Antibody variants against a clostridial DUF370 protein

The target is a small DUF370 domain-containing protein from Clostridia, and the sequence used may be a single domain of it. Its site spans helix, strand and loop, with hydrophobic patches among charged side chains. The binder is an antibody Fv, numbered sequentially along each chain. All structures here are modeled, so every effect on binding is a prediction, not a measurement.

Target: MDLLHIGGDAMVDIGEVIAIVSRDTAMRSRDTRRAIDAAIGSGRIRSISDAPEKSYVLMERNGALTVWSSPIAAETLLKRAAGRVCALNE

Starting Fv: VH: QVQLQESGGGLVQPRGSLKLSCAASGFTLSRHEMNWVRQAPGKGLEWVARIIEVLDEVATYYADSVRDRFTISRDDSQSMLYLQMNNLKTEDTGIYYCVRNNGNGYFDYWGQGTTLTVSS VL: DIQLTQSPSSLAVSAGEKVTMNCKSSQNLAFGSDKDYVLAWYRQKPGQSPKLLIYWASKRYSGVPDRFTGSGSGTDFTLTISSVQAEDLAVYYCKQSWDGPTFGGGTKLEIK

Computed backbone of the complex, before any changes:
Amino acid sequence: MDLLHIGGDAMVDIGEVIAIVSRDTAMRSRDTRRAIDAAIGSGRIRSISDAPEKSYVLMERNGALTVWSSPIAAETLLKRAAGRVCALNE
Amino acid sequence: QVQLQESGGGLVQPRGSLKLSCAASGFTLSRHEMNWVRQAPGKGLEWVARIIEVLDEVATYYADSVRDRFTISRDDSQSMLYLQMNNLKTEDTGIYYCVRNNGNGYFDYWGQGTTLTVSS
Amino acid sequence: DIQLTQSPSSLAVSAGEKVTMNCKSSQNLAFGSDKDYVLAWYRQKPGQSPKLLIYWASKRYSGVPDRFTGSGSGTDFTLTISSVQAEDLAVYYCKQSWDGPTFGGGTKLEIK
Repeated sequence: MDLLHIGGDAMVDIGEVIAIVSRDTAMRSRDTRRAIDAAIGSGRIRSISDAPEKSYVLMERNGALTVWSSPIAAETLLKRAAGRVCALNE
Repeated sequence: QVQLQESGGGLVQPRGSLKLSCAASGFTLSRHEMNWVRQAPGKGLEWVARIIEVLDEVATYYADSVRDRFTISRDDSQSMLYLQMNNLKTEDTGIYYCVRNNGNGYFDYWGQGTTLTVSS
Repeated sequence: DIQLTQSPSSLAVSAGEKVTMNCKSSQNLAFGSDKDYVLAWYRQKPGQSPKLLIYWASKRYSGVPDRFTGSGSGTDFTLTISSVQAEDLAVYYCKQSWDGPTFGGGTKLEIK
């Protein structure tokens, strides 16, 4: 299991990451927004800190979409992931 | 210092309505998921509703037992959380807690609770 | 809905004894990684509101004495009190935050 550090104490299984998107992309993309709204409705969203989020990490586990809101910029997280995941605006 | 204080509980007849309030201080209300949790006399805890703001939009979610009867809302300028309860049933009787989610899936601050009694 | 089953429903022990109580989930509670479970434990003393003890299955919340230990993985979780004190008279609830959330039915701890 390869772990990706996404801020604070949070480590996620990189193999389950679907996408890492910036806050700006999440605001503009209807499909990204809809995915985040679904996670909120089920309680499957986590915030890493009280600081304003800069990115969202979208994951799939047990057939369900889960979401982390991260204070780390999407570009930084994508570099850590070494290009193994895609941003939804691709 | 984070503090949560509920108010507005009381005695109500079945099918009646009541609005609970929760005064929040020591944190920015809109940055946290806020919840109502209730406890019937002598029973366990039941989650009731939550409100959260993500991407500048407010979303609400409810337990099946209260869906379409209860409405959670907030007033950010006054740092107040509300629970409007309509068409009340005797099984809604209990202590209602205002609760903050710290964003990592745990409820770190609870108010003292306010008691609702639904009785004819 | 994810069901949480707590056992035992109640128990009584003498001060200084070790207590173990269990919480079983109908679904795996891993969230983000196989090491992070969205399972918390709360203590509710008589006449008081619940207080957070343990989050992410095993992390103690600030100010919680080290006699409280959370453990477990997947669907099976345990709260252990290594040396029970009189102030530990309470009902203990587990809570999952994977979906919902939902609470277990509680374990009532009495001191003989």

At the start, heavy CDR-H2 lies against target A26, M27, I36, I40 and Y56, and makes salt bridges to target R23 and R33. Light CDR-L1 and CDR-L3 cover target R44, R46, R61, T66 and W68. Each design is made from, and compared with, the reference: the best design so far, initially this Fv.

Design 1. Heavy L55F + light A30L + light S33N ranks about level with the reference, which stays. The Fv docks differently, however. In CDR-H2, heavy L55 lies on target A26, M27, R33, I36 and Y56, whereas F55 keeps A26 and Y56 and shifts toward S22, R23 and E53 through S55. In CDR-L1, light A30 grazes target R61 and L30 finds no lasting partner, while light residue 33 trades packing on target V12 for a hydrogen bond to N62. With the whole binder moved, the individual effects cannot be separated.

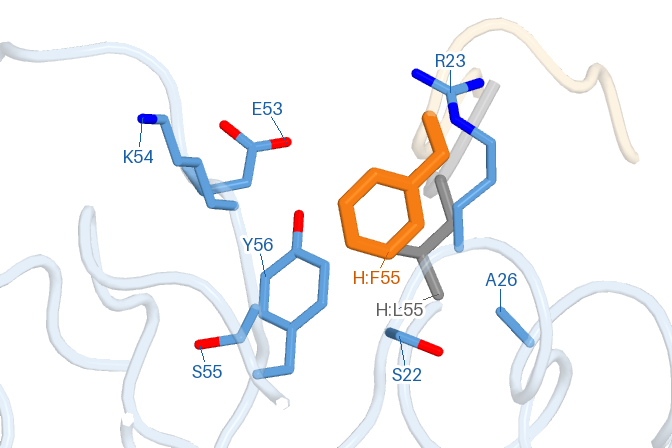
Heavy L55F near target R23, A26 and Y56, with the old binder laid onto the new pose, the old side chain gray, the new one orange and target residues blue. These views use one predicted model apiece and draw its polar contacts as dashes; the text goes by what most predictions agree on, which may be fewer bonds.

Design 2. Light S33W is predicted to bind far worse. The small serine rests on target V12, and with tryptophan the complex cannot be modeled reliably. The indole may be too bulky for this part of CDR-L1.

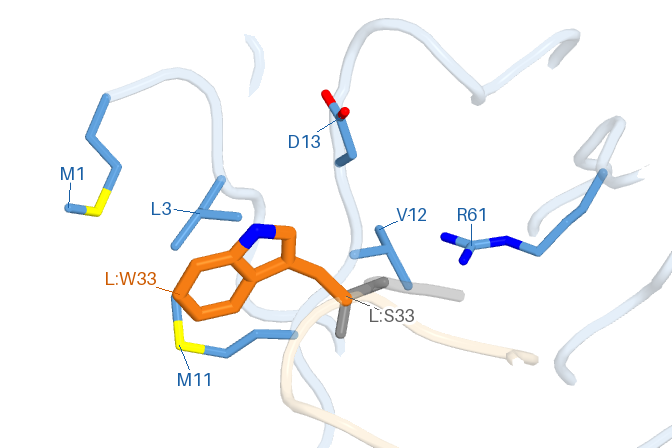
Light S33W with target M11, V12, D13 and R61.

Design 3. Light A30M ranks far lower. The alanine only brushes target R61, and the methionine variant has no dependable placement. So faint a contact does not explain the drop, and size alone is a doubtful cause, since design 1 carries leucine here, albeit docked differently.

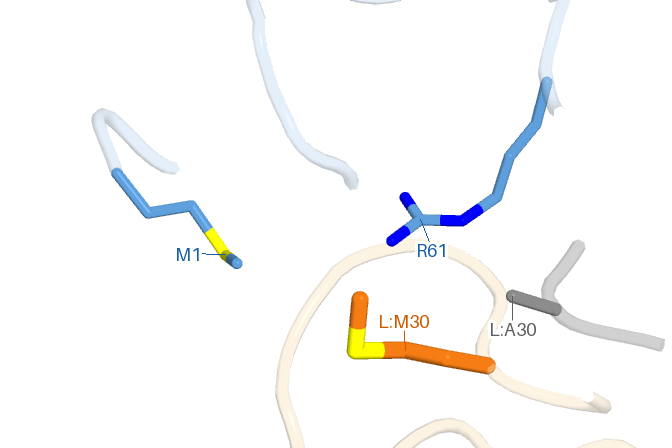
Light A30M beside target M1 and R61.

Design 4. Heavy G105Y, in CDR-H3, ranks lower. The glycine sits at the margin of target R46, and with tyrosine the docking becomes uncertain. A ring may crowd the loop, or the loop may need glycine's flexibility.

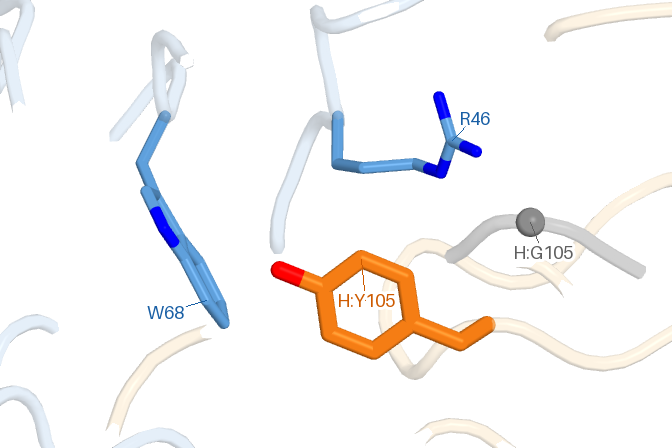
Heavy G105Y near target R46 and W68.

Design 5. Heavy R50K + heavy G103A + light G32V is predicted to bind much worse, and no convincing complex emerges. In the reference, heavy R50 hydrogen-bonds to the backbone of target I40 and G41, while heavy G103 and light G32 pair backbone to backbone with target S47 and D13, respectively. Lysine has a shorter reach than arginine, and replacing glycines restricts the loops, but any of these changes could be responsible.

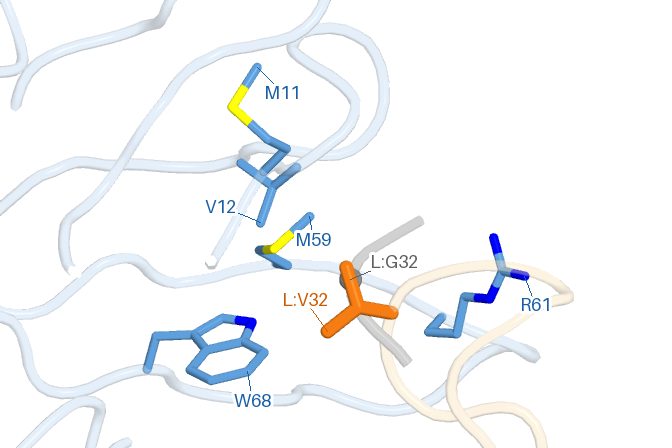
Light G32V among target M11, V12, M59, R61 and W68.

Design 6. Light F31R ranks far below the reference. The CDR-L1 phenylalanine lies against target R44, R46, T66 and W68, and the arginine variant finds no trustworthy fit. An aromatic face suits arginine and tryptophan neighbors, whereas another positive charge is probably repelled.

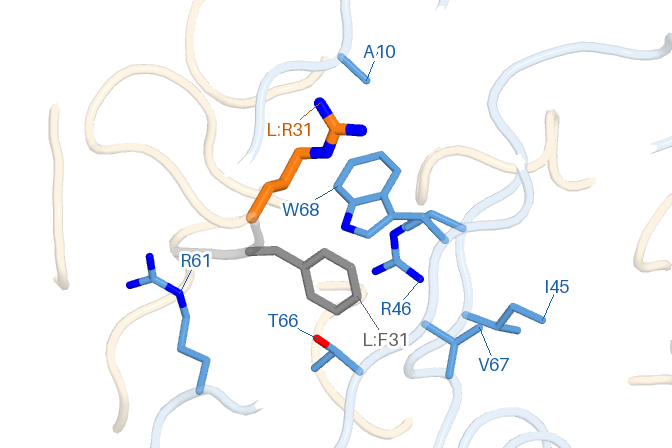
Light F31R, laid onto the earlier design's pose, near target R46, R61, T66 and W68.

Design 7. Heavy I52L is predicted to bind far worse. This CDR-H2 isoleucine has only glancing contact with target I40 and I45, yet leucine leaves the binding mode unresolved. The contacts do not account for this; the β-branched side chain may help shape the loop.

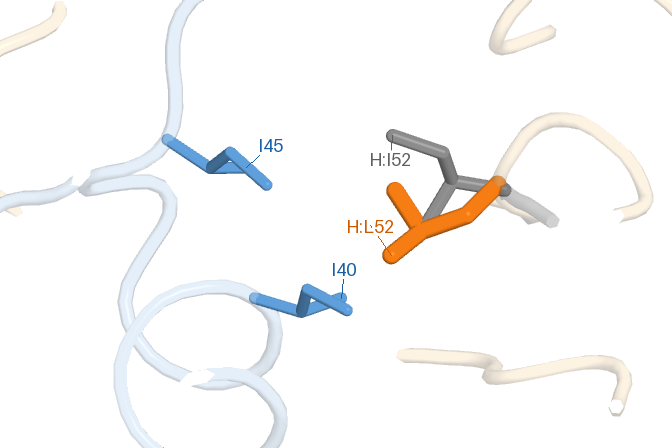
Heavy I52L, laid onto the earlier design's pose, beside target I40 and I45.

Design 8. Heavy N104Q + light G32S + light G100T ranks higher and becomes the reference. In CDR-H3, heavy N104 only skims target R46 through I48, but the longer Q104 hydrogen-bonds with R46 and the S47 backbone and rests on W68. Light S32 keeps the backbone bond to target D13, adds a hydrogen bond to the M11 backbone and fits against V12 and W68. In CDR-L3, light T100 preserves the backbone pairing with target S42. Elsewhere, the light F31 backbone gains a bond to target R61, and light D34 leaves target M1. The closer fit plausibly helps, though no single mutation can be credited.

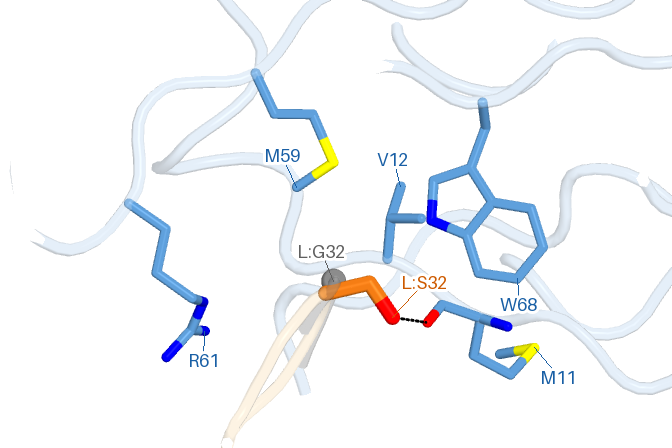
Light G32S among target M11, V12, M59, R61 and W68.

Design 9. Heavy L55F, this time alone, leaves the ranking essentially unchanged and is not kept. The ring covers the same target patch as leucine, A26, M27, R33, I36 and Y56, but the backbone bond to R33 goes. Heavy V54 also leaves target Y56, while heavy E57 escapes the like charge of target D37 and light N28 gains a bond to target N62. These changes may offset one another.

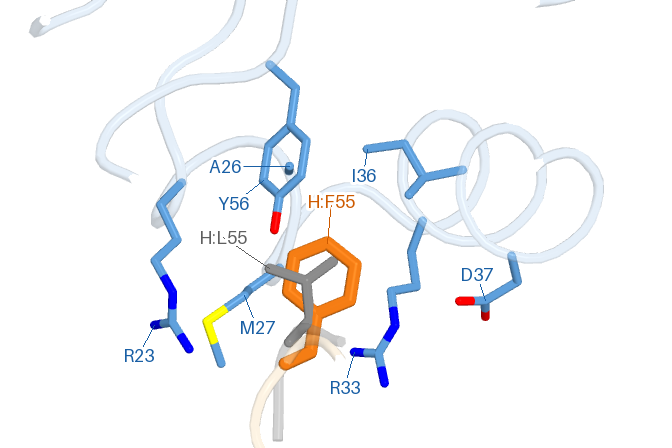
Heavy L55F against target A26, M27, R33, I36 and Y56.

Design 10. Heavy G103A + light S33R + light D36S ranks far lower, with no reliable docking. Heavy G103 bonds to target S47 in the reference, while light S33 and D36 sit loosely near target M11. An arginine at light 33 could be repelled by nearby target R61. G103A also appears in design 5, which makes it suspect, but it is never tested alone.

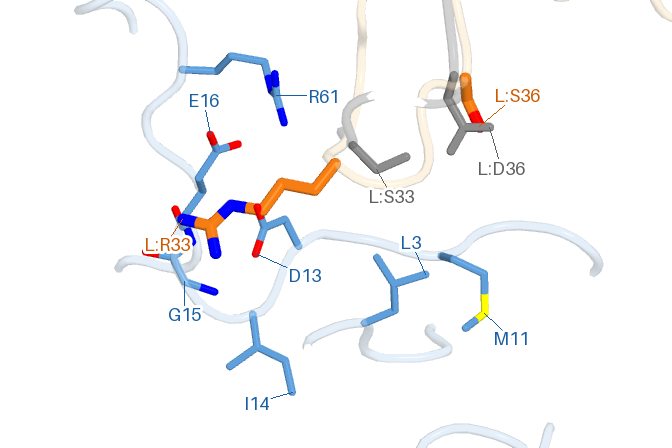
Light S33R + light D36S, laid onto the earlier design's pose, near target L3, M11, D13 and R61.

Design 11. Heavy L55F + light S33E + light D99Y is predicted to bind much worse, and the Fv settles into no clear position. Since L55F alone is neutral, suspicion falls on the light mutations. S33E brings an acid near target D13, and D99Y removes one from CDR-L3 near target R44. Both replace only marginal contacts, and either could be the cause.

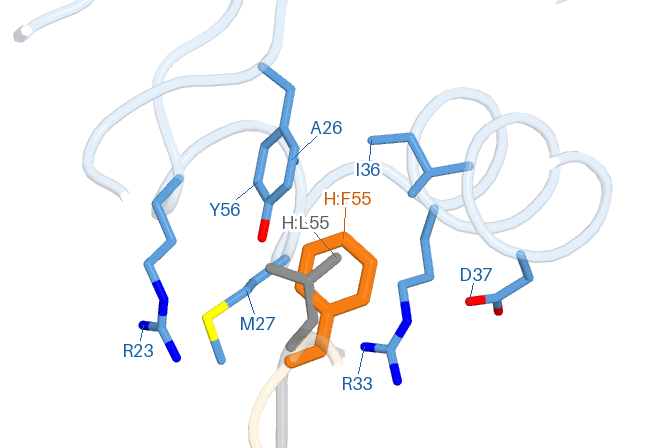
Heavy L55F with target A26, M27, R33, I36 and Y56.

Design 12. Light W98Y ranks about the same, so tryptophan stays. In CDR-L3, the indole spreads over target R44, R61, N62, A64 and T66, while the smaller tyrosine keeps only R44. The bonds from heavy R50 to target I40 and from light F31 to target R61 also go. In exchange, heavy Y61 bonds to the target I40 backbone and light K59 forms a salt bridge with target D9, which may compensate.

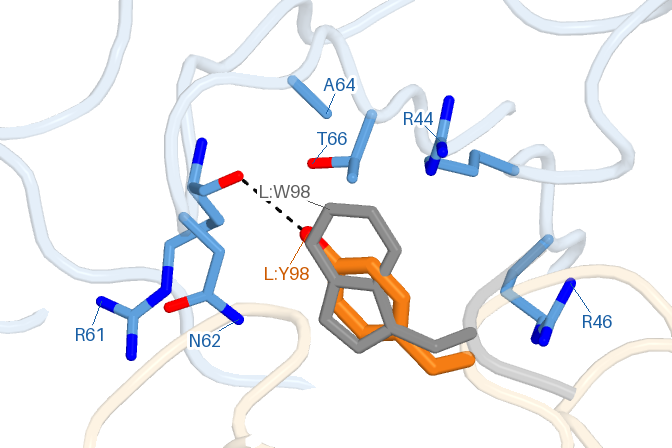
Light W98Y near target R44, R61, A64 and T66.

Design 13. Light S32Y is predicted to bind worse. Tyrosine lies on target R46 and W68 but gives up serine's hydrogen bonds to the target M11 and D13 backbone and its packing on V12. Light W98 loses target T66, and the bond to target R61 passes from light F31 to S33. The ring probably pushes CDR-L1 off the strand that glycine and serine both pair with.

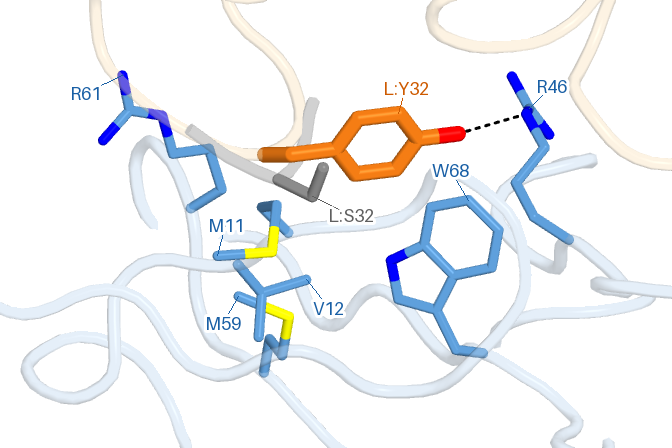
Light S32Y among target M11, V12, R46 and W68.

Design 14. Heavy L55W ties roughly with the reference and is set aside. Tryptophan covers leucine's patch and swaps the backbone bond to target R33 for a hydrogen bond to target D37. The neighbors shift much as in design 9, and light K35 reaches target M1. The patch seems to accommodate larger hydrophobic groups without rewarding them.

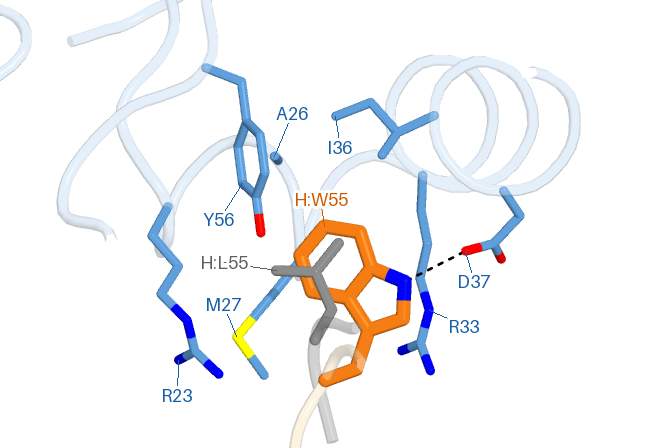
Heavy L55W against target M27, R33, I36, D37 and Y56.

Design 15. Light D99E is predicted to bind better and is carried forward. Aspartate only approaches target S42, G43 and R44, whereas glutamate forms a salt bridge with R44. The extra methylene apparently brings the same charge within reach.

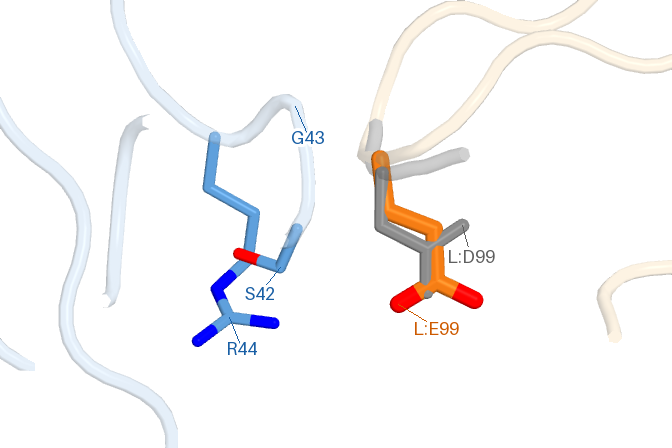
Light D99E beside target S42, G43 and R44.

Design 16. Light T100Q makes no real difference to the ranking, and threonine remains. Glutamine keeps the backbone pairing with target S42, packs against that residue and bonds to the target G41 backbone. Light W98 gains target R61 as light S32 loses target M59. Glycine, threonine and glutamine all make the S42 pairing, suggesting that the main chain matters most here.

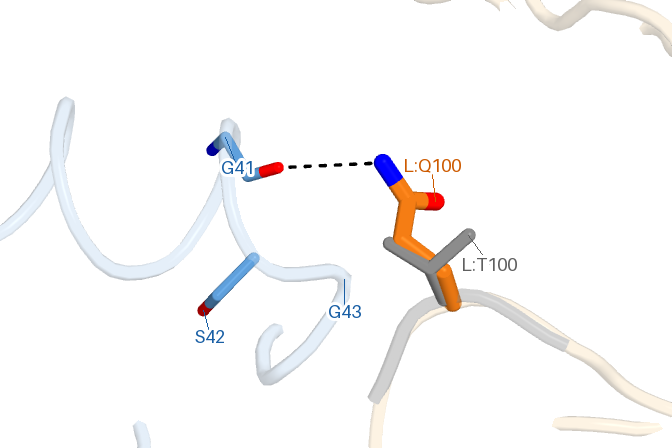
Light T100Q beside target G41, S42 and G43.

Design 17. Light V38A, in CDR-L1, ranks higher and takes over as the reference. Valine and alanine both have only slight contact with target R46, so the effect looks indirect. Light S97, whose backbone bonds to R46 in the starting Fv, now gains a side-chain bond to it, while the bonds from light F31 to target R61 and from light S32 to target M11 disappear. The smaller residue may let R46 settle against CDR-L3.

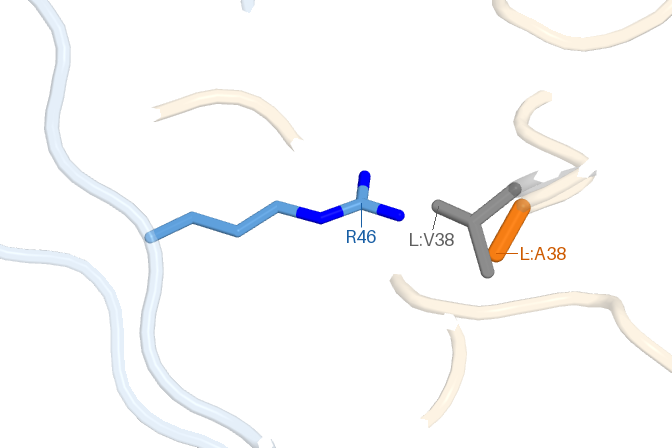
Light V38A near target R46.

The best design carries heavy N104Q and light G32S + V38A + D99E + G100T. It is predicted to bind far better than the starting Fv, and its interface is modeled with confidence.

Final Fv: VH: QVQLQESGGGLVQPRGSLKLSCAASGFTLSRHEMNWVRQAPGKGLEWVARIIEVLDEVATYYADSVRDRFTISRDDSQSMLYLQMNNLKTEDTGIYYCVRNNGQGYFDYWGQGTTLTVSS VL: DIQLTQSPSSLAVSAGEKVTMNCKSSQNLAFSSDKDYALAWYRQKPGQSPKLLIYWASKRYSGVPDRFTGSGSGTDFTLTISSVQAEDLAVYYCKQSWETPTFGGGTKLEIK

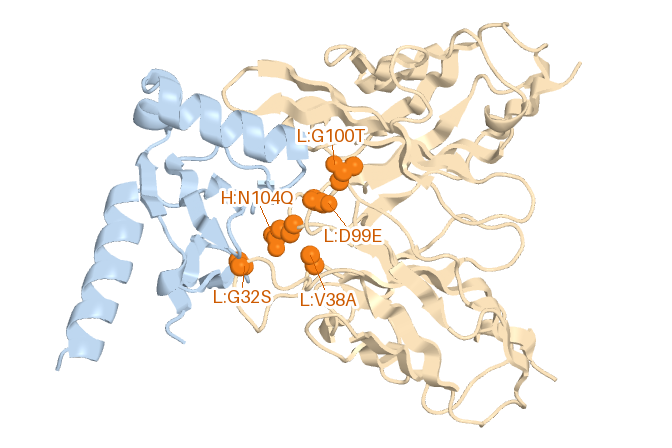
The final complex, with the target pale blue, the binder pale orange and side chains that differ from the start as orange spheres.

On the heavy side, the predictions favor a hydrophobic residue at 55 over target A26, M27, I36 and Y56, with leucine, phenylalanine and tryptophan about equal. They favor keeping heavy I52 and G105, and G103 is safest left to pair with target S47. Heavy R50, D56 and E57 supply polar anchors throughout the successive references, and Q104, adopted alongside other mutations, lies on target I48 and W68.

On the light side, the predictions favor aromatics at 31 and 98 against the arginine-rich face, glutamate at 99 to reach target R44, and alanine at 38 near target R46. Position 32 needs a small side chain that lets its backbone meet target D13, while position 100 pairs with target S42 through its backbone and accepts varied side chains. They disfavor arginine at light 31, bulky rings at light 32 and 33 or heavy 105, and methionine at light 30.